Side-chain substitutions in a minibinder against a Flavobacteriales pyrophosphokinase

The target is 2-amino-4-hydroxy-6-hydroxymethyldihydropteridine pyrophosphokinase from Flavobacteriales, an enzyme of folate biosynthesis. The site spans strands, loops and a short helical stretch.

Target sequence: MLYNHVVLLLGTNVGDKKKNIENAHVALYSVGLLIENHTIVLENQPVEFTSENLFFNQIIEAKTSLSPIELLKKIKKIEQDMGRKYAKPLDGEIYTDRLIDIDILYYNRINYVSKDLVIPHPRAFTRKFVLDLLSML

Starting binder sequence: SKSEEEYLEKLYELLKEYHKAVINGSPKAEKIVEEIIRVLEKLAGLSPESRKKFRRLFYYLYNFLVFNRNQ

The 71-residue binder meets the target mainly through helices 1 and 3. All structures and binding effects are computed, and none has been tested experimentally. Each variant is compared with the parent sequence, the best design up to that point.

According to the prediction, the variant with tryptophan in place of Tyr59 binds far worse than the parent sequence. This helix 3 residue still packs against target Arg109 but no longer hydrogen-bonds to it. The bulkier ring may fit poorly, though the contacts do not explain so large a loss.

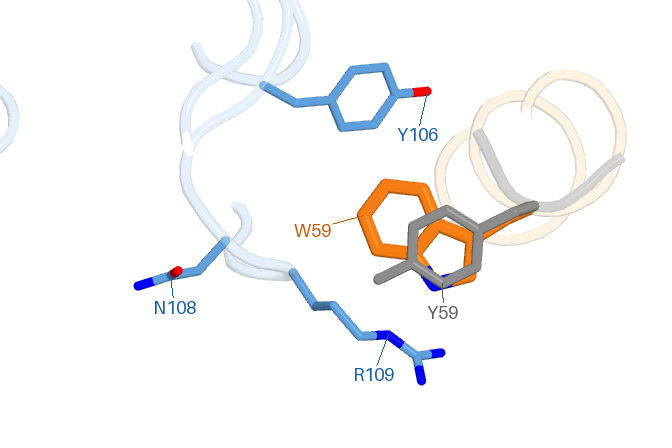
Tryptophan in place of Tyr59 near target Tyr106 and Arg109, with the old side chain gray, the new one orange and target residues blue. Only one of the repeated predictions is pictured each time, with dashes for its possible hydrogen bonds; the discussion ignores those that don't recur across predictions.

With threonine in place of both Glu9 (helix 1) and Leu57 (helix 3), predicted binding falls. Position 9 loses its salt bridge to target Lys128, and the short, polar Thr57 only grazes target Leu131 and Leu134, which leucine covered. Binder Tyr59 also leaves target Arg109. The two substitutions' effects cannot be separated.

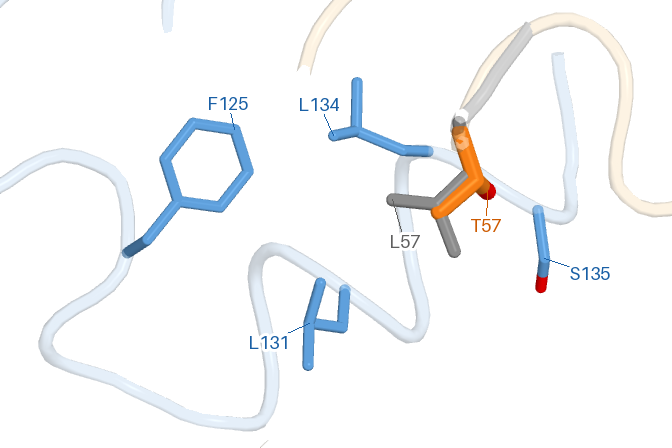
Threonine in place of Leu57, with target Phe125, Leu131, Leu134 and Ser135.

With aspartate in place of Glu9 and alanine in place of Tyr59, modeled binding gets worse. Aspartate keeps the salt bridge to target Lys128 without glutamate's packing, while alanine is too short to reach target Arg109. Either loss could contribute.

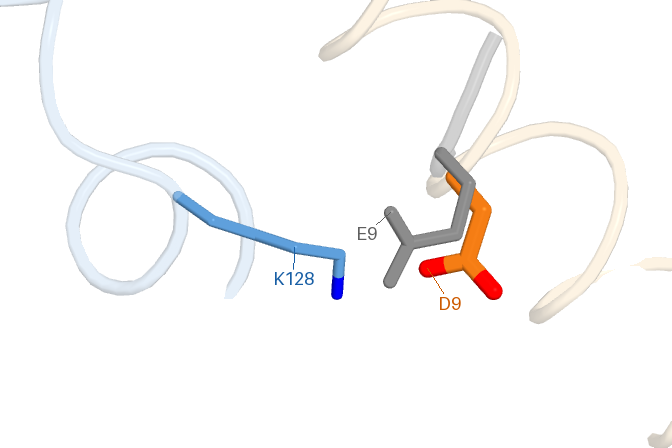
Aspartate in place of Glu9, with target Lys128.

Should the binder carry valine in place of Glu5, its affinity is expected to hold roughly steady. This helix 1 glutamate only brushes target Lys128, and valine makes no lasting contact. Binder Glu9 also loses its salt bridge to Lys128, and binder Leu11 its packing on target Leu131, suggesting that these contacts matter little. The substitution is not kept.

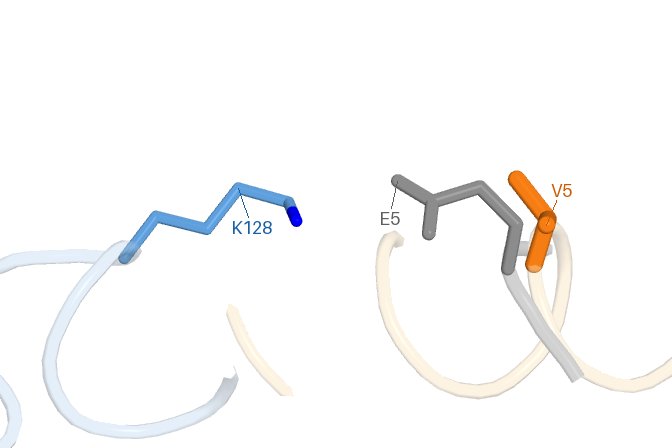
Valine in place of Glu5, with target Lys128.

The variant with alanine in place of Arg56 and phenylalanine in place of Leu61 probably binds far worse. In the parent, these helix 3 residues form a salt bridge to target Glu61 and pack against target Phe125, respectively. The variant cannot be placed reliably on the target, so lost charge pairing and crowding both remain possible causes.

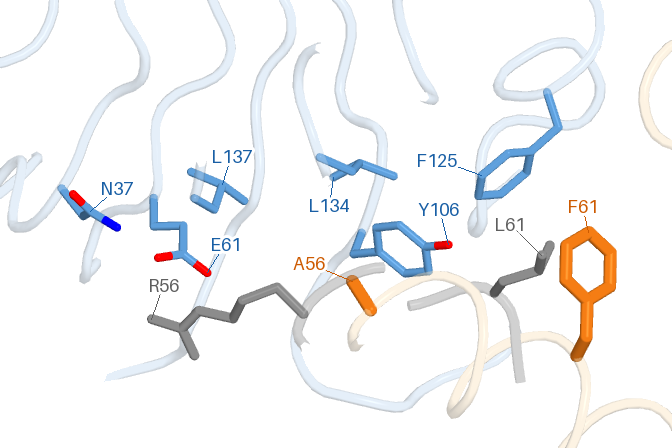
Alanine in place of Arg56 and phenylalanine in place of Leu61, overlaid on the parent's pose, with target Glu61, Phe125 and Leu137.

If the binder takes tyrosine in place of Glu9 and valine in place of Leu15, it is predicted to bind much less strongly. Tyrosine cannot form the salt bridge to target Lys128. The shorter valine, also in helix 1, keeps target Phe125 but loses Leu131, and binder Tyr12 loses its hydrogen bond to the target Thr126 backbone. Helix 1 may sit less snugly, though neither substitution is isolated.

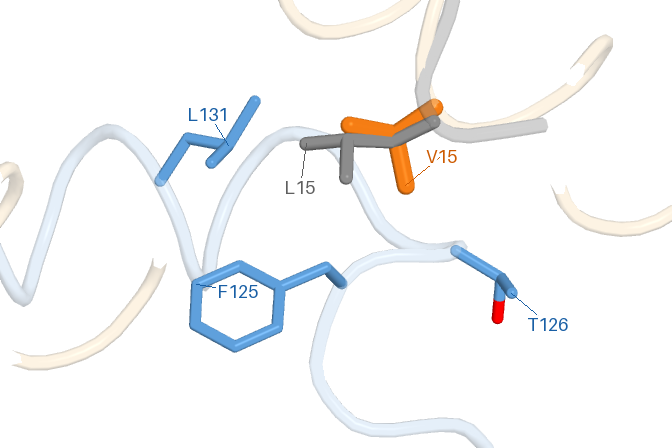
Valine in place of Leu15, with target Phe125, Thr126 and Leu131.

According to the prediction, leucine in place of Phe54 makes binding far worse. The helix 3 phenylalanine rests against target Ser135, and the variant has no dependable binding pose. That contact hardly explains the loss; the ring may also support the binder's own fold.

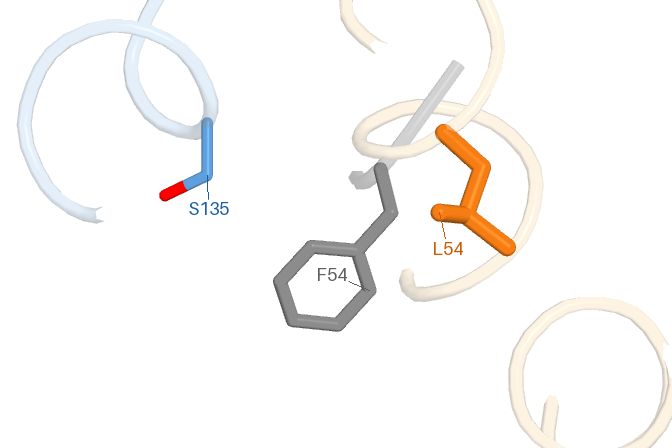
Leucine in place of Phe54, with target Ser135.

With glycine in place of Lys53, predicted binding falls sharply. Lysine makes only glancing contact with target Ser135, yet the variant's position on the target becomes uncertain. Glycine favors flexible backbones and may destabilize helix 3.

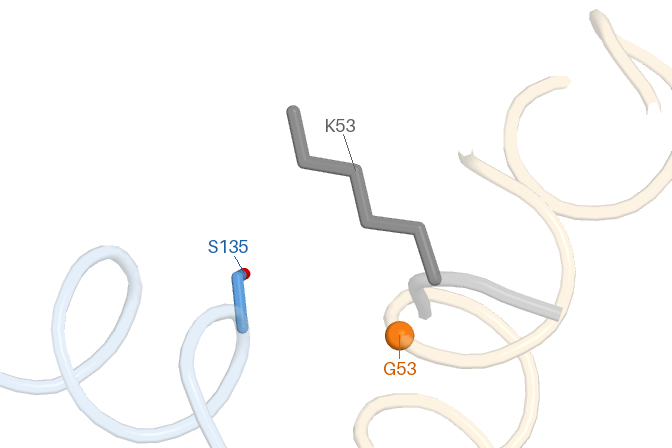
Glycine in place of Lys53, overlaid on the parent's pose, with target Ser135.

When lysine stands in place of Arg56, computed binding gets better. Lysine retains the positive charge, the salt bridge to target Glu61 and the packing on target Leu137. Its slimmer tip may fit more easily, but the contacts do not explain the gain. Binder Tyr59 even loses its hydrogen bond and packing with target Arg109, so these appear dispensable. This variant becomes the parent sequence.

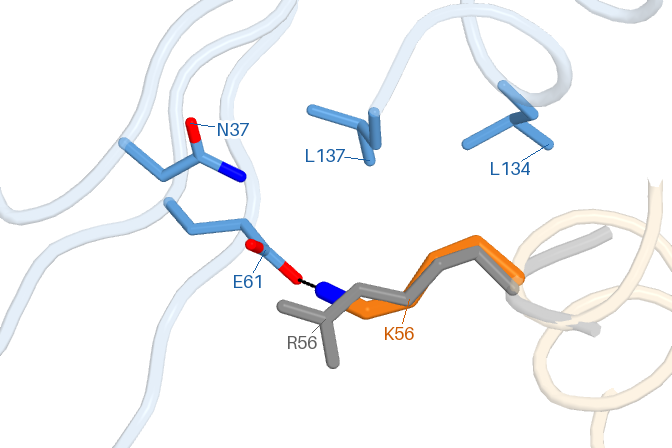
Lysine in place of Arg56, with target Glu61 and Leu137.

Should the binder carry tryptophan in place of Phe64 and arginine in place of Gln71, its affinity is expected to fall. In helix 3, tryptophan keeps target Pro122 and Phe125 and hydrogen-bonds to the target His121 backbone, but gives up Pro120. At the binder's C-terminus, arginine loses glutamine's hydrogen bond to target Asn111. Binder Tyr12 also loses its bond to target Thr126, and the new contacts apparently do not compensate.

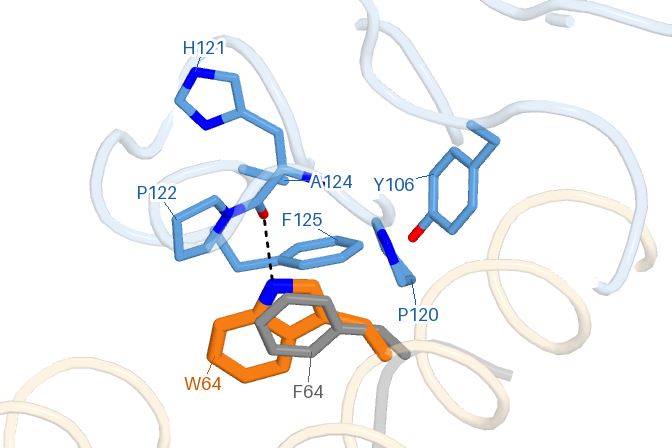
Tryptophan in place of Phe64, with target Pro120, His121, Pro122 and Phe125.

The variant with phenylalanine in place of Tyr60 probably binds far worse. This helix 3 ring still packs against target Val7, Tyr106 and Leu134, but without the hydroxyl it cannot hydrogen-bond to target His5 and Glu61. Binder Tyr12 again loses its bond to target Thr126. The pocket appears to need a polar tip as well as a ring, since His5 and Glu61 are otherwise left beside a nonpolar group.

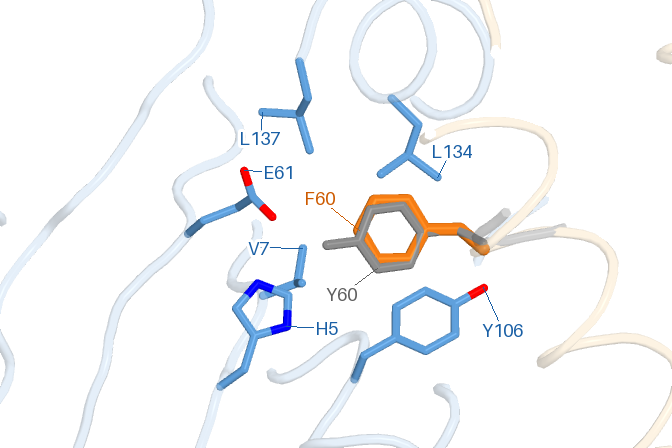
Phenylalanine in place of Tyr60, with target His5, Val7, Glu61, Tyr106 and Leu134.

If the binder has tryptophan in place of Leu57, it is predicted to bind much less strongly. Leucine fits against target Leu131 and Leu134, whereas the variant yields no reliable complex. Taken with the earlier threonine variant, this suggests room for a medium-sized hydrophobic side chain.

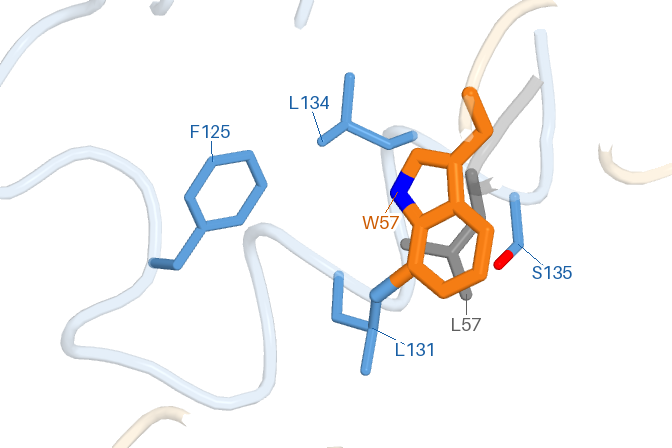
Tryptophan in place of Leu57, with target Phe125, Leu131, Leu134 and Ser135.

According to the prediction, the variant with histidine in place of Lys56 and methionine in place of Leu61 binds far worse. Its placement on the target is uncertain. Histidine, shorter and mostly neutral, is a poor salt-bridge partner for target Glu61, and methionine may pack differently against target Phe125. Again, these two positions change together, so neither can be singled out.

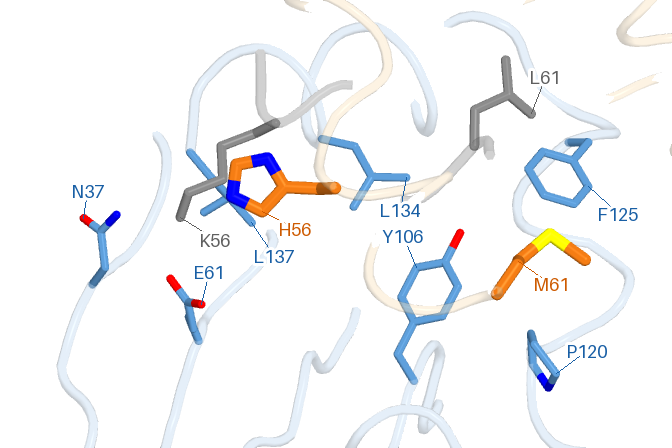
Histidine in place of Lys56 and methionine in place of Leu61, with target Glu61, Phe125 and Leu137.

With lysine in place of Leu15, predicted binding falls steeply. Leucine lies against target Phe125 and Leu131, and no convincing pose emerges without it. Burying a charge on this hydrophobic patch is likely costly.

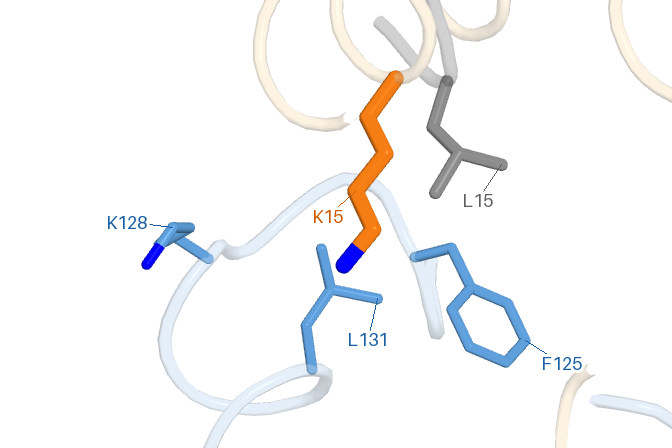
Lysine in place of Leu15, overlaid on the parent's pose, with target Phe125, Lys128 and Leu131.

When phenylalanine stands in place of both Tyr59 and Tyr60, modeled binding gets far worse. Position 59 only skims target Arg109 before and after, while position 60 again loses its hydrogen bonds to target His5 and Glu61. The earlier single substitution suggests that Phe60 is enough to account for the loss.

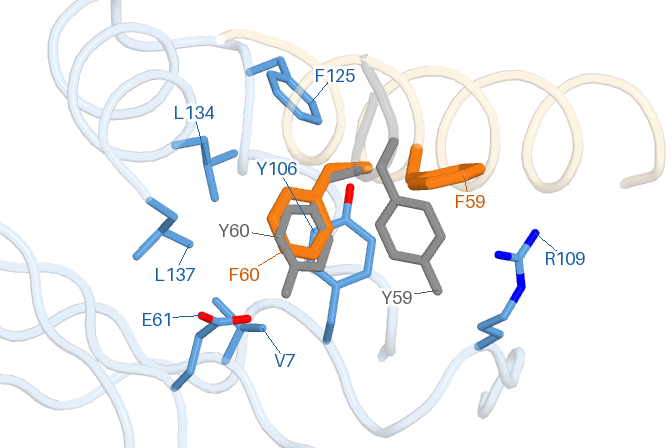
Phenylalanine in place of Tyr59 and Tyr60, with target Glu61, Tyr106, Arg109 and Leu134.

Should the binder carry glutamine in place of Ile23 and phenylalanine in place of Asn63, its affinity is expected to rise. Position 23, in helix 1, makes no steady target contact in either form. In helix 3, position 63 trades a hydrogen bond to target Arg109 for packing against target Tyr106, Arg109, Ile110 and Pro120. Binder His19 also gains a hydrogen bond to the target Phe125 backbone. The broader packing plausibly helps, but no variant separates the substitutions, and both are kept.

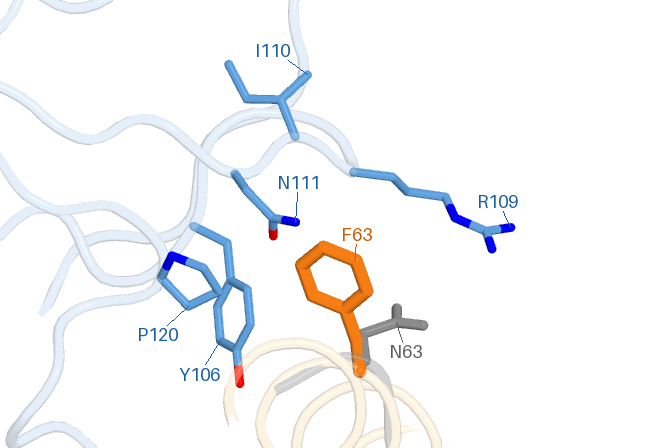
Phenylalanine in place of Asn63, with target Tyr106, Arg109, Ile110 and Pro120.

The best design thus carries Gln23, Lys56 and Phe63. It is predicted to bind better than the starting design, with a confidently modeled interface.

Final binder sequence: SKSEEEYLEKLYELLKEYHKAVQNGSPKAEKIVEEIIRVLEKLAGLSPESRKKFRKLFYYLYFFLVFNRNQ

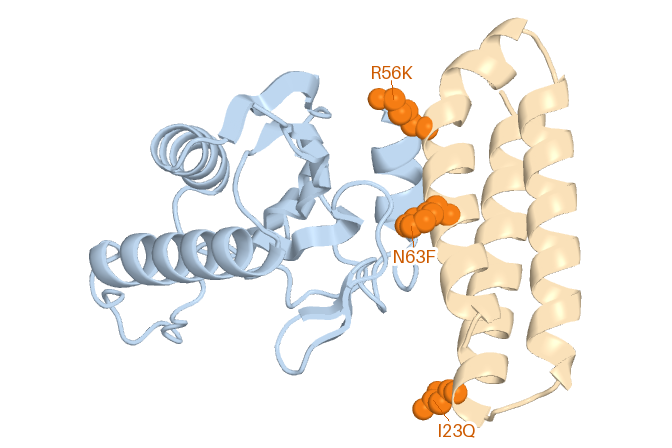
The final complex, with the target pale blue, the binder pale orange and side chains that differ from the start as orange spheres.

The predictions favor a hydrophobic interface with a few well-placed polar groups. On helix 3, binder position 60 calls for tyrosine, whose ring packs and whose hydroxyl reaches target His5 and Glu61. At position 56, lysine is preferred to arginine as a partner for Glu61. Binder leucines 15, 57 and 61 cover target Phe125, Leu131 and Leu134, while phenylalanines 63, 64 and 67 cover the surface around target Pro120, although the evidence at 61, 63 and 64 comes only from paired substitutions and 67 is never varied. Binder Tyr12 and His19, also unvaried, hydrogen-bond to the target backbone, and Phe54 is best retained. The salt bridge to target Lys128 appears less important. The predictions disfavor a charge at binder position 15, glycine at 53, tryptophan at 57 or 59, and loss of the Tyr60 hydroxyl.